Editing a minibinder against a C-deglycosylation enzyme subunit

The target is the beta subunit of a C-deglycosylation enzyme from Spirosomataceae.

Target sequence: MYEKYMIVPERAKKTEKGFEIGARLPYYRGVSLSMVEEIEVSLDGETLPQSDVAITVHGNTYNLEQRENETDDRWEMGEVATLSVAKAGDLSAGEHTIGLKINLRIGYMPFPSIRVFEKKVNF

Starting binder sequence: QPKLEFDLPEEEFFSYMGRMRKAMDNGDRKALSEVIEEFFKKIEEEAKTEESLKMIKKFLPKIQRALRSGVSLESIMDMIDNFAMQ

Predicted complex (target, then binder):
Amino acid sequence: MYEKYMIVPERAKKTEKGFEIGARLPYYRGVSLSMVEEIEVSLDGETLPQSDVAITVHGNTYNLEQRENETDDRWEMGEVATLSVAKAGDLSAGEHTIGLKINLRIGYMPFPSIRVFEKKVNF
Amino acid sequence: QPKLEFDLPEEEFFSYMGRMRKAMDNGDRKALSEVIEEFFKKIEEEAKTEESLKMIKKFLPKIQRALRSGVSLESIMDMIDNFAMQ
């Protein structure tokens, strides 16, 4: 249910190092950032390195290593975080397809919470 | 594997989820039951595929039985979350 809401195209923009998109937590409760096992972003079918994805919540930006160790700051239900993606090369203006996979470790669950979605986004 | 597909605006969806979370946090079983029934009736009305409609209709009685049986509110929310997961 949540996956269709997790890509927020209104925050899409080019950056000096690549691009940004909005991401909404695909879960009914907030999670600490350390509970986010994977954030996988693809652009036009190309999966980008997860080490090149940073998340910004509450004005704080966390790279992969920082996110994995962040037990206090949280991504809340319905809250839109910014994903900043490093990608070399020119990003053409206009429509692109963004893929997003978010894998959450929910401690009491017998399996991972994995949500996947694709959406067309304009830059 | 079949996907749950329905038409519900983002704002309305997160309003239901927020009401469910508030009811659970307050331990308010009656409020949670009411929001769940409202939500499932709404997504049943807005189901986009016959498969989605069948999934919703099959699941709702299961949640209602769990609510009547005194299953914890956290377990009720976990059942709903697992229904939506792939």

All structures and effects on binding described here are computed, and none has been tested by experiment.

For the Phe14→Ile/Asp81→Ile variant, predicted affinity falls sharply relative to the starting design, which serves as the reference until a variant improves on it. Phe14, on the binder's first helix, lies against target Tyr5, Arg24, Met77 and Gly78. Asp81, on its fourth helix, touches target Tyr27 and Tyr28 and forms a salt bridge with Arg115. The isoleucines remove both a ring and a charge, and the binder can no longer be placed reliably.

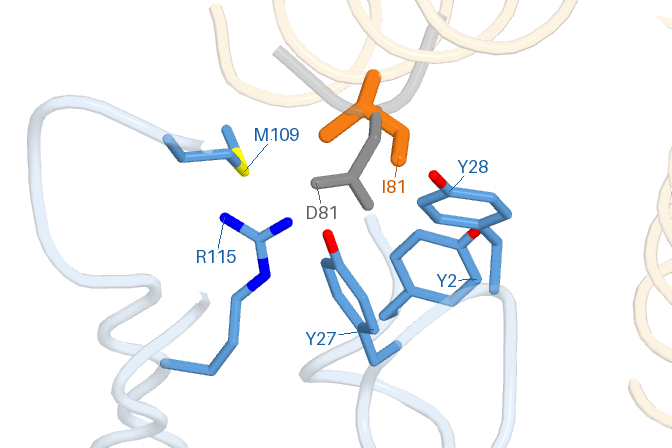
Asp81→Ile near target Tyr27, Tyr28 and Arg115, with the old side chain gray, the new one orange and target residues blue. Throughout, dashed lines are the polar contacts of just the one model drawn; a bond that most other predictions lack is treated as absent in the text.

With Phe14→Tyr/Ala84→Met, predicted affinity rises, and this variant becomes the reference. Tyr14 keeps the neighbors of the old ring while adding a hydroxyl. On the fourth helix, Ala84 touched and shared a backbone hydrogen bond with target Met1, whereas the longer Met84 reaches target Tyr2. Methionine often sits well against aromatic rings, which may help here. The binder also shifts, bringing its Met85 against that tyrosine, so neither edit can take sole credit.

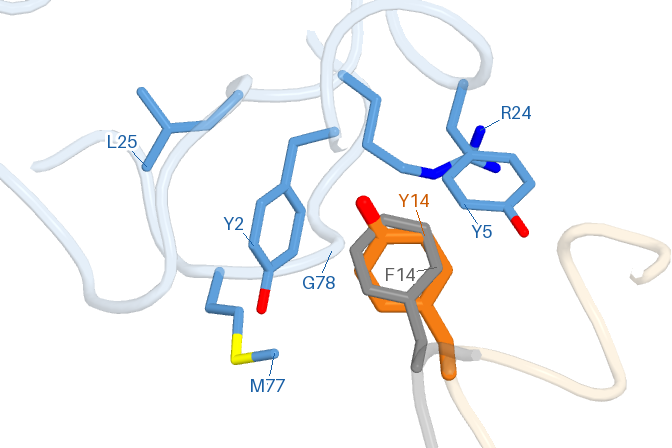
Phe14→Tyr among target Tyr5, Arg24, Met77 and Gly78.

As a variant of the reference, Leu4→Asn/Tyr14→Arg is predicted to bind far more weakly, with no dependable docked structure. Leu4, in the binder's opening loop, only grazes target Met1. Tyr14 has much more to lose, and arginine would replace its ring with a positive charge near target Arg24, a plausible source of repulsion.

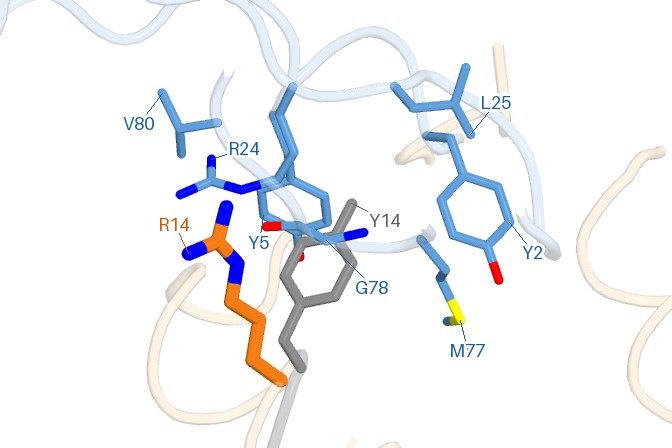
Tyr14→Arg, overlaid on the reference pose, near target Tyr5, Arg24 and Met77.

For Lys3→Arg/Leu4→Phe/Pro9→Trp, predicted affinity drops steeply, and the binder's placement becomes uncertain. All three edits lie in the opening loop, where Lys3 forms a salt bridge with target Glu3, while Leu4 and Pro9 brush target Met1 and Tyr5. Arginine keeps the charge, so added bulk or the loss of proline's rigidity may matter more.

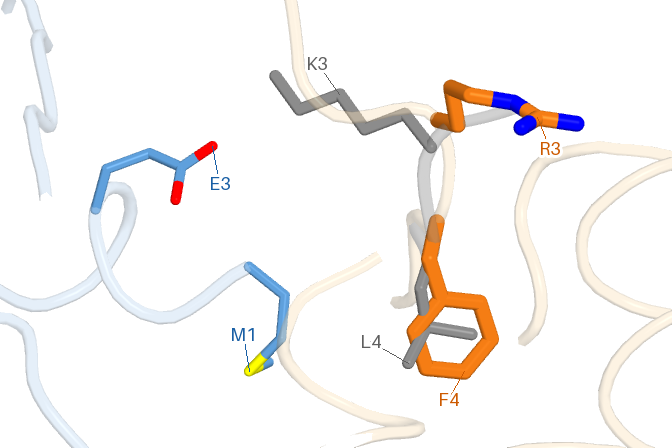
Lys3→Arg and Leu4→Phe, overlaid on the reference pose, beside target Met1 and Glu3.

When the binder carries Tyr14→Val/Asn82→Trp, its predicted affinity falls a long way, and no reliable complex emerges. Valine is probably too short to span the target surface from Tyr5 to Met77 as the ring does. Asn82, on the fourth helix, makes only glancing contact with target Tyr28, and tryptophan may crowd that edge.

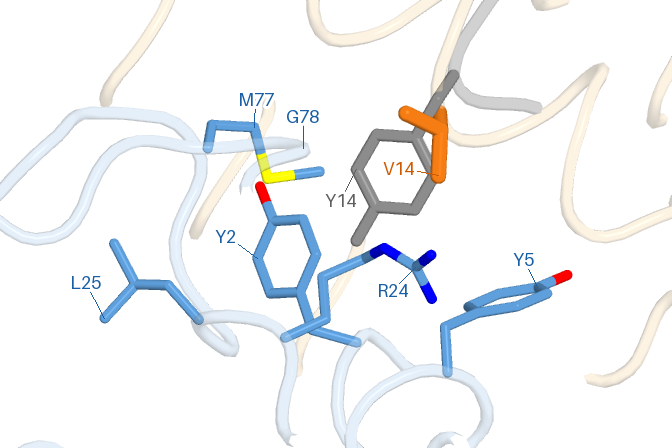
Tyr14→Val near target Tyr5, Arg24, Met77 and Gly78.

Phe6→Tyr/Tyr14→Leu/Asp78→Trp is expected to be a much weaker binder than the reference. Loop residue Phe6 rests on target Met1 and hydrogen-bonds through its backbone to target Lys4, while Asp78, on the fourth helix, pairs with target Arg29. The edits add a hydroxyl beside a nonpolar contact, remove the ring at 14 and give up the charge pair. Without a trustworthy model of the complex, their effects cannot be separated.

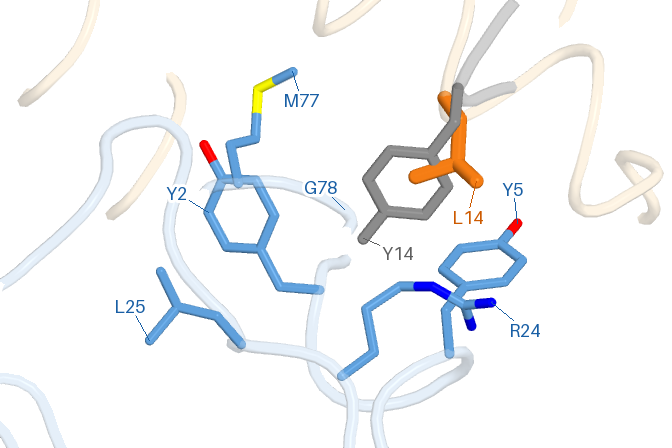
Tyr14→Leu near target Tyr5, Arg24, Met77 and Gly78.

For the Glu10→Tyr/Tyr14→Phe variant, predicted affinity falls. Binder Glu10, early in the first helix, touches target Tyr5 and forms a salt bridge with Arg24, but also sits near the target's own Glu10. Tyrosine gives up both charge interactions and hydrogen-bonds to the backbone of target Gly78. The binder shifts, and Phe14 keeps target Met77 and Gly78 but loses Tyr5 and Arg24, suggesting that the new ring at 10 displaces it.

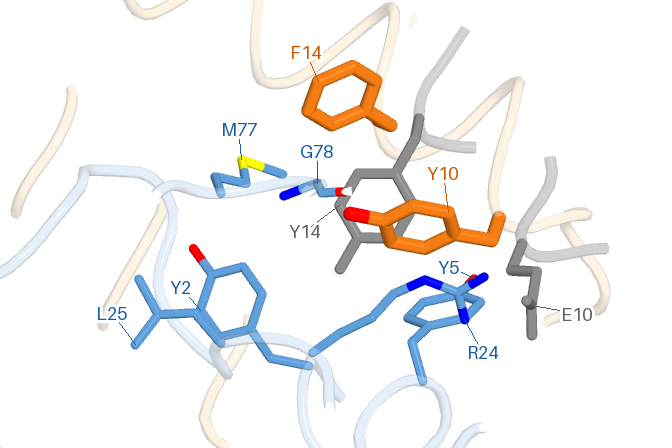
Glu10→Tyr and Tyr14→Phe near target Tyr5, Arg24, Met77 and Gly78.

The edits Arg21→Glu/Asp81→Ala also lower predicted affinity. Arg21, on the first helix, has no lasting contact, whereas Glu21 touches target Met77, an unpromising partner for a carboxylate. Ala81 still meets target Tyr28, as the aspartate did. Elsewhere, binder Phe13 loses target Met1 and binder Met85 loses Tyr28, and these losses may outweigh the new contacts.

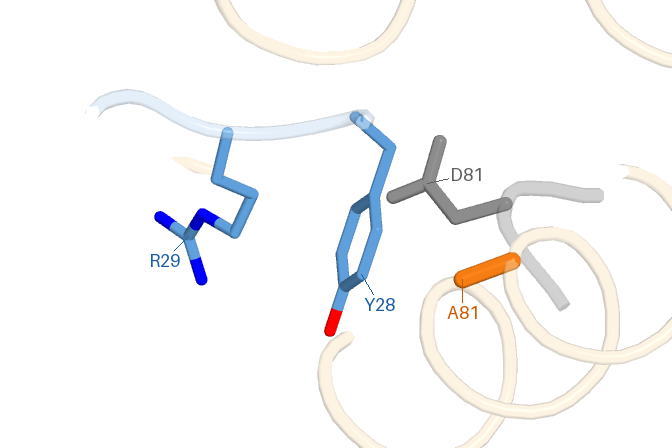
Asp81→Ala beside target Tyr28 and Arg29.

As a variant of the reference, Pro9→Val/Glu10→Asn is predicted to bind far more weakly and has no well-defined position on the target. Asparagine cannot keep the salt bridge to target Arg24, and valine loosens the backbone just before the first helix. Pro9 itself hardly meets target Tyr5, so any role it has is probably structural.

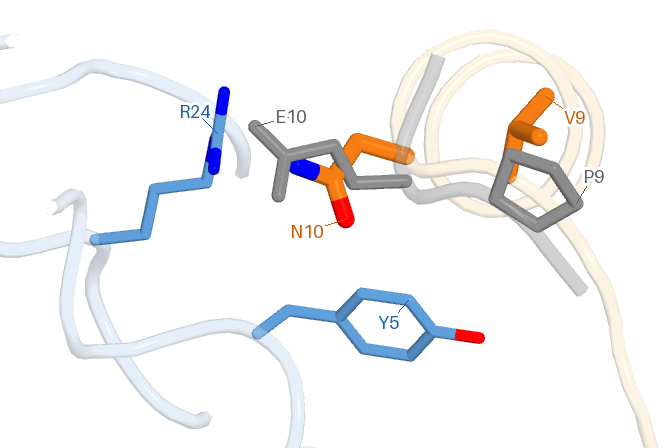
Pro9→Val and Glu10→Asn beside target Tyr5 and Arg24.

For Glu10→Asp/Asp78→His, predicted affinity rises sharply, making this the reference. Asp10 keeps the contact with target Tyr5 and the salt bridge to Arg24, but its shorter side chain no longer approaches target Glu10. Relief of that repulsion is a plausible explanation. His78 gives up the salt bridge to target Arg29 and finds no steady partner, so that pairing appears dispensable, though histidine's own contribution is unknown.

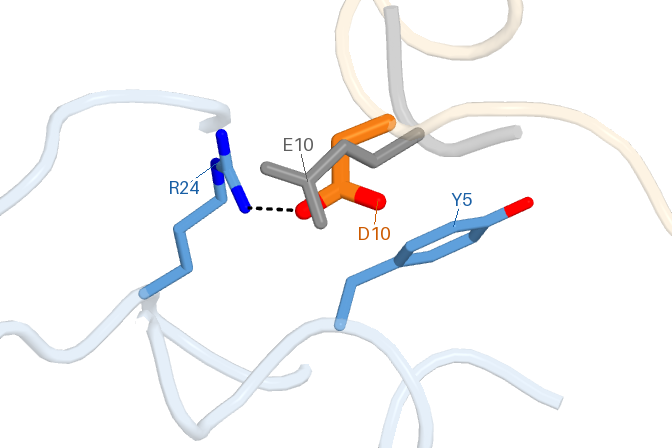
Glu10→Asp beside target Tyr5 and Arg24.

With Phe6→Val/Asn82→Glu, predicted affinity declines. Val6 keeps the contact with target Met1 and the backbone hydrogen bond to Lys4, and neither residue at 82 engages the target consistently. The contacts leave the decline unexplained, although valine offers the methionine less surface than a ring does.

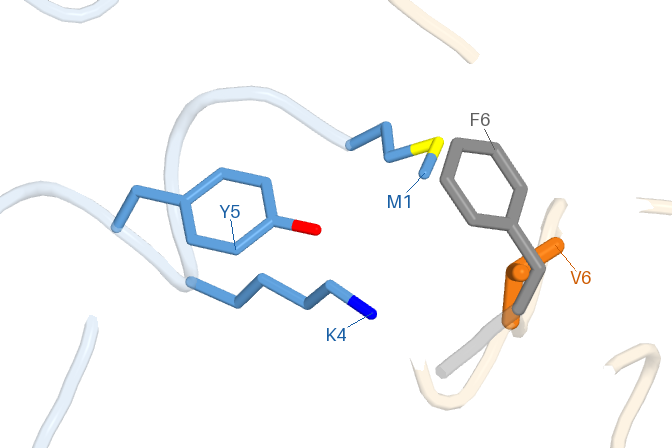
Phe6→Val beside target Met1, Lys4 and Tyr5.

Asp10→Glu/Ile36→Val/Met84→Val is modeled as a much weaker binder than the reference. Glutamate keeps the salt bridge to target Arg24 but brings its charge back toward target Glu10. Val84 touches target Met1 as well as Tyr2, though with a smaller side chain, and binder Phe13 loses Met1. Position 36, on the second helix, stays out of the interface. Both renewed repulsion and poorer filling at 84 could contribute.

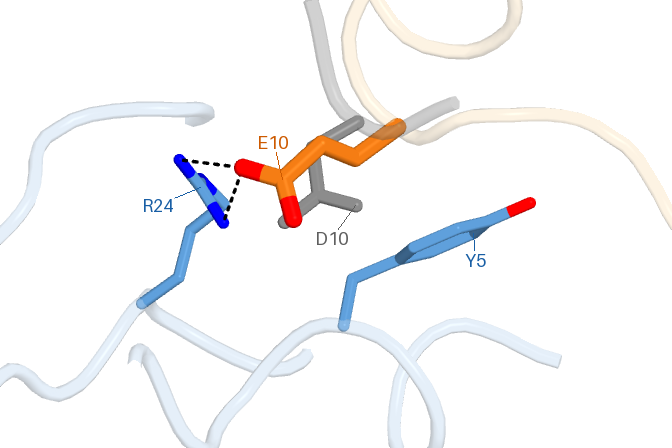
Asp10→Glu beside target Tyr5 and Arg24.

For the Tyr14→Phe/Ser33→Ala variant, predicted affinity falls. Phe14 keeps all of tyrosine's neighbors and adds target Tyr2, while position 33, on the second helix, makes no steady contact before or after. The hydroxyl may be useful, but no hydrogen bond is seen that would account for the difference.

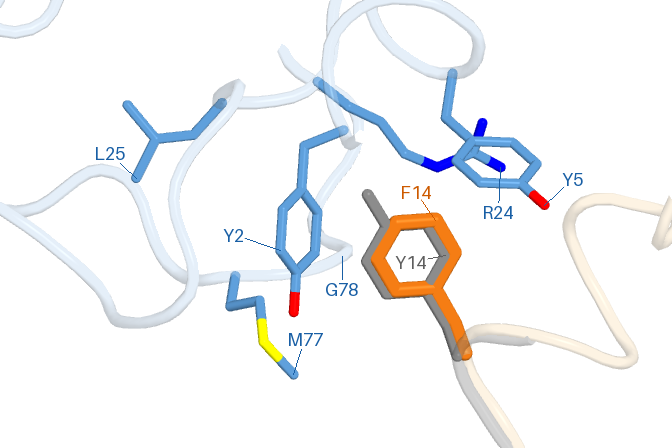
Tyr14→Phe among target Tyr2, Tyr5, Arg24 and Met77.

When the binder carries Phe13→Ile/Tyr14→Phe, predicted affinity falls steeply, and docking becomes unreliable. Phe13, on the first helix, nestles among target Met1, Tyr2 and Tyr5. Since Phe14 still allowed a complex in the previous variant, suspicion falls on Ile13, whose branched side chain cannot offer those tyrosines a flat aromatic face.

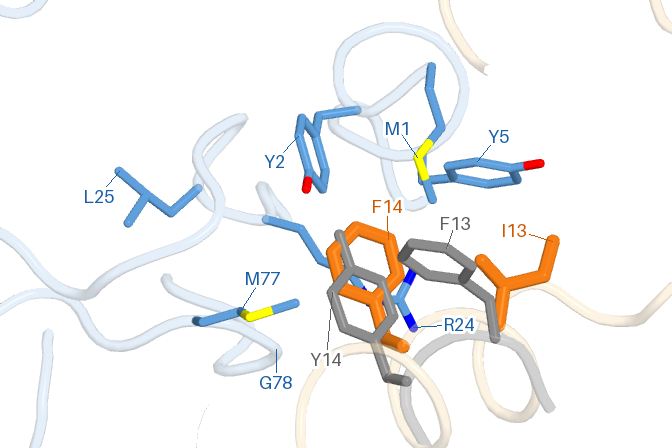
Phe13→Ile and Tyr14→Phe near target Met1, Tyr2, Tyr5 and Met77.

As a variant of the reference, Phe6→Val/Tyr14→Phe is predicted to bind more weakly. Val6 again retains target Met1 and the backbone bond to Lys4, and Phe14 again adds target Tyr2 to its neighbors. Each edit has already appeared in a weaker variant, which suggests that keeping the same partners does not guarantee an equally good fit.

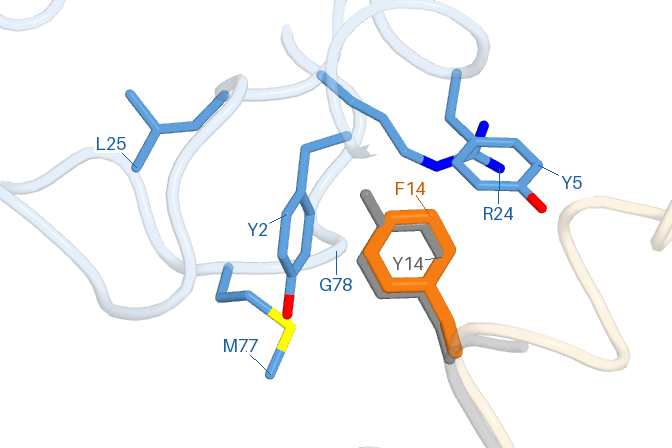
Tyr14→Phe near target Tyr2, Tyr5, Arg24 and Gly78.

For Asp81→Phe/Asn82→Glu, predicted affinity drops sharply. Asp81 touches only target Tyr28, whereas Phe81 also reaches Tyr2 and Tyr27, and position 82 remains unengaged. However, binder Met85 loses target Tyr27 and Tyr28, and binder Phe13 loses Met1. The new ring seems to take over surface that methionine already covered, and fresh contacts from binder Glu74 and Met77 do not compensate.

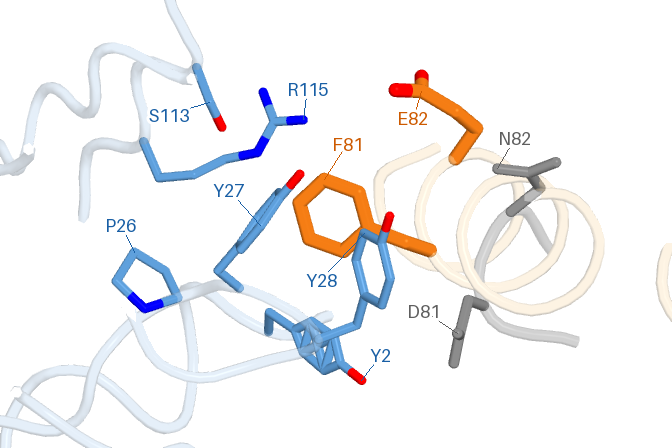
Asp81→Phe and Asn82→Glu near target Tyr2, Tyr27 and Tyr28.

With Asp10→Pro/Glu11→Lys/Ala31→Leu, predicted affinity rises, and this variant becomes the reference. Pro10 still lies against target Tyr5 and Arg24 but forms no salt bridge, so that bond is not essential. Proline often suits the first turn of a helix and may steady this one. Positions 11 and 31, on the first and second helices, have no lasting target contacts before or after, though they could help indirectly.

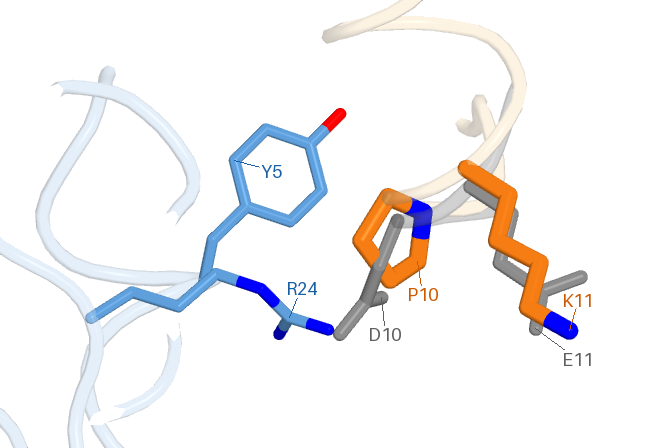
Asp10→Pro and Glu11→Lys near target Tyr5 and Arg24.

Pro10→Glu/Met84→Ala is expected to bind far more weakly than the reference. Glu10 restores the salt bridge to target Arg24, but Ala84 loses methionine's hold on target Met1 and Tyr2. The binder shifts, and its Met85 leaves target Tyr2, Tyr27 and Tyr28. Despite a new hydrogen bond from binder Tyr14 to the backbone of target Leu25, the loss of nonpolar contact probably dominates.

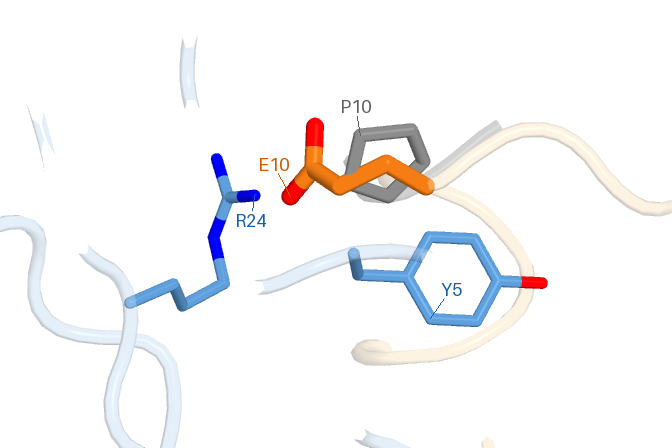
Pro10→Glu beside target Tyr5 and Arg24.

For the Lys3→Arg/Tyr14→Leu variant, predicted affinity falls sharply, and no convincing complex forms. Lys3 now only skims target Glu3, and arginine preserves its charge. Leucine is the likelier cause, since it replaces a ring that spans target Tyr2, Tyr5, Arg24, Met77 and Gly78, although Arg3 has also appeared only in variants that dock poorly.

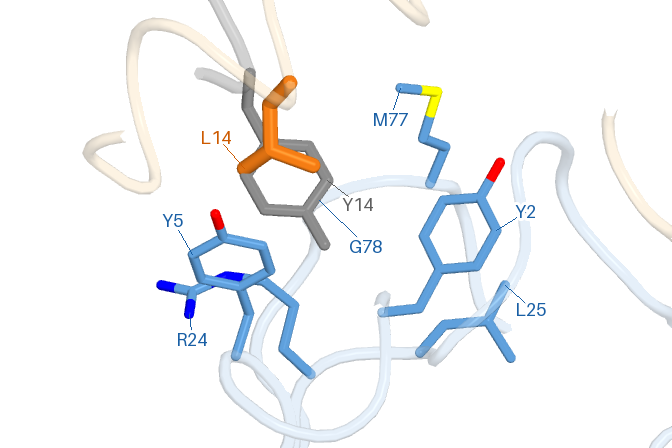
Tyr14→Leu among target Tyr2, Tyr5, Arg24, Met77 and Gly78.

The best design overall carries Glu10→Pro/Glu11→Lys/Phe14→Tyr/Ala31→Leu/Asp78→His/Ala84→Met. Its interface is modeled with confidence, and it is predicted to bind far better than the starting design.

Final binder sequence: QPKLEFDLPPKEFYSYMGRMRKAMDNGDRKLLSEVIEEFFKKIEEEAKTEESLKMIKKFLPKIQRALRSGVSLESIMHMIDNFMMQ

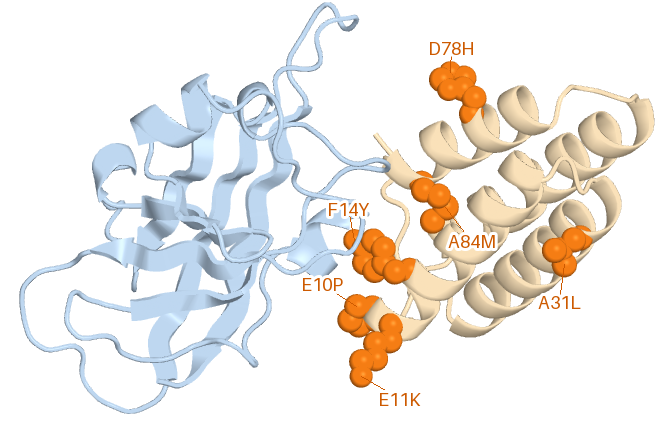
The whole final complex, with the target pale blue, the binder pale orange and side chains that differ from the start shown as orange spheres.

The predictions favor a binder that surrounds the target's N-terminal residues with aromatic and other nonpolar side chains. On the first helix, they favor phenylalanine at 13, against target Met1, Tyr2 and Tyr5, and tyrosine at 14, reaching across to target Arg24, Met77 and Gly78. Position 10 does best with proline, and aspartate also serves. In the opening loop, binder Leu4 and Phe6 cover target Met1, while the backbone at 6 and 8 hydrogen-bonds to target Lys4 and Tyr5.

On the fourth helix, the favored arrangement has methionine at 84 against target Met1 and Tyr2, and methionine at 85 against Tyr2, Tyr27 and Tyr28. Binder Asp81 sits beside target Tyr28, and the backbone at 85 and 86 hydrogen-bonds to target Arg115 and Met1.

The predictions disfavor losing the ring at 6, 13 or 14, shortening 84, putting glutamate or tyrosine at 10, replacing Pro9, and making 81 nonpolar. Because every variant combines edits, these preferences are inferences. Taken together, they favor preserving the close fit around the target's methionines and tyrosines over adding salt bridges.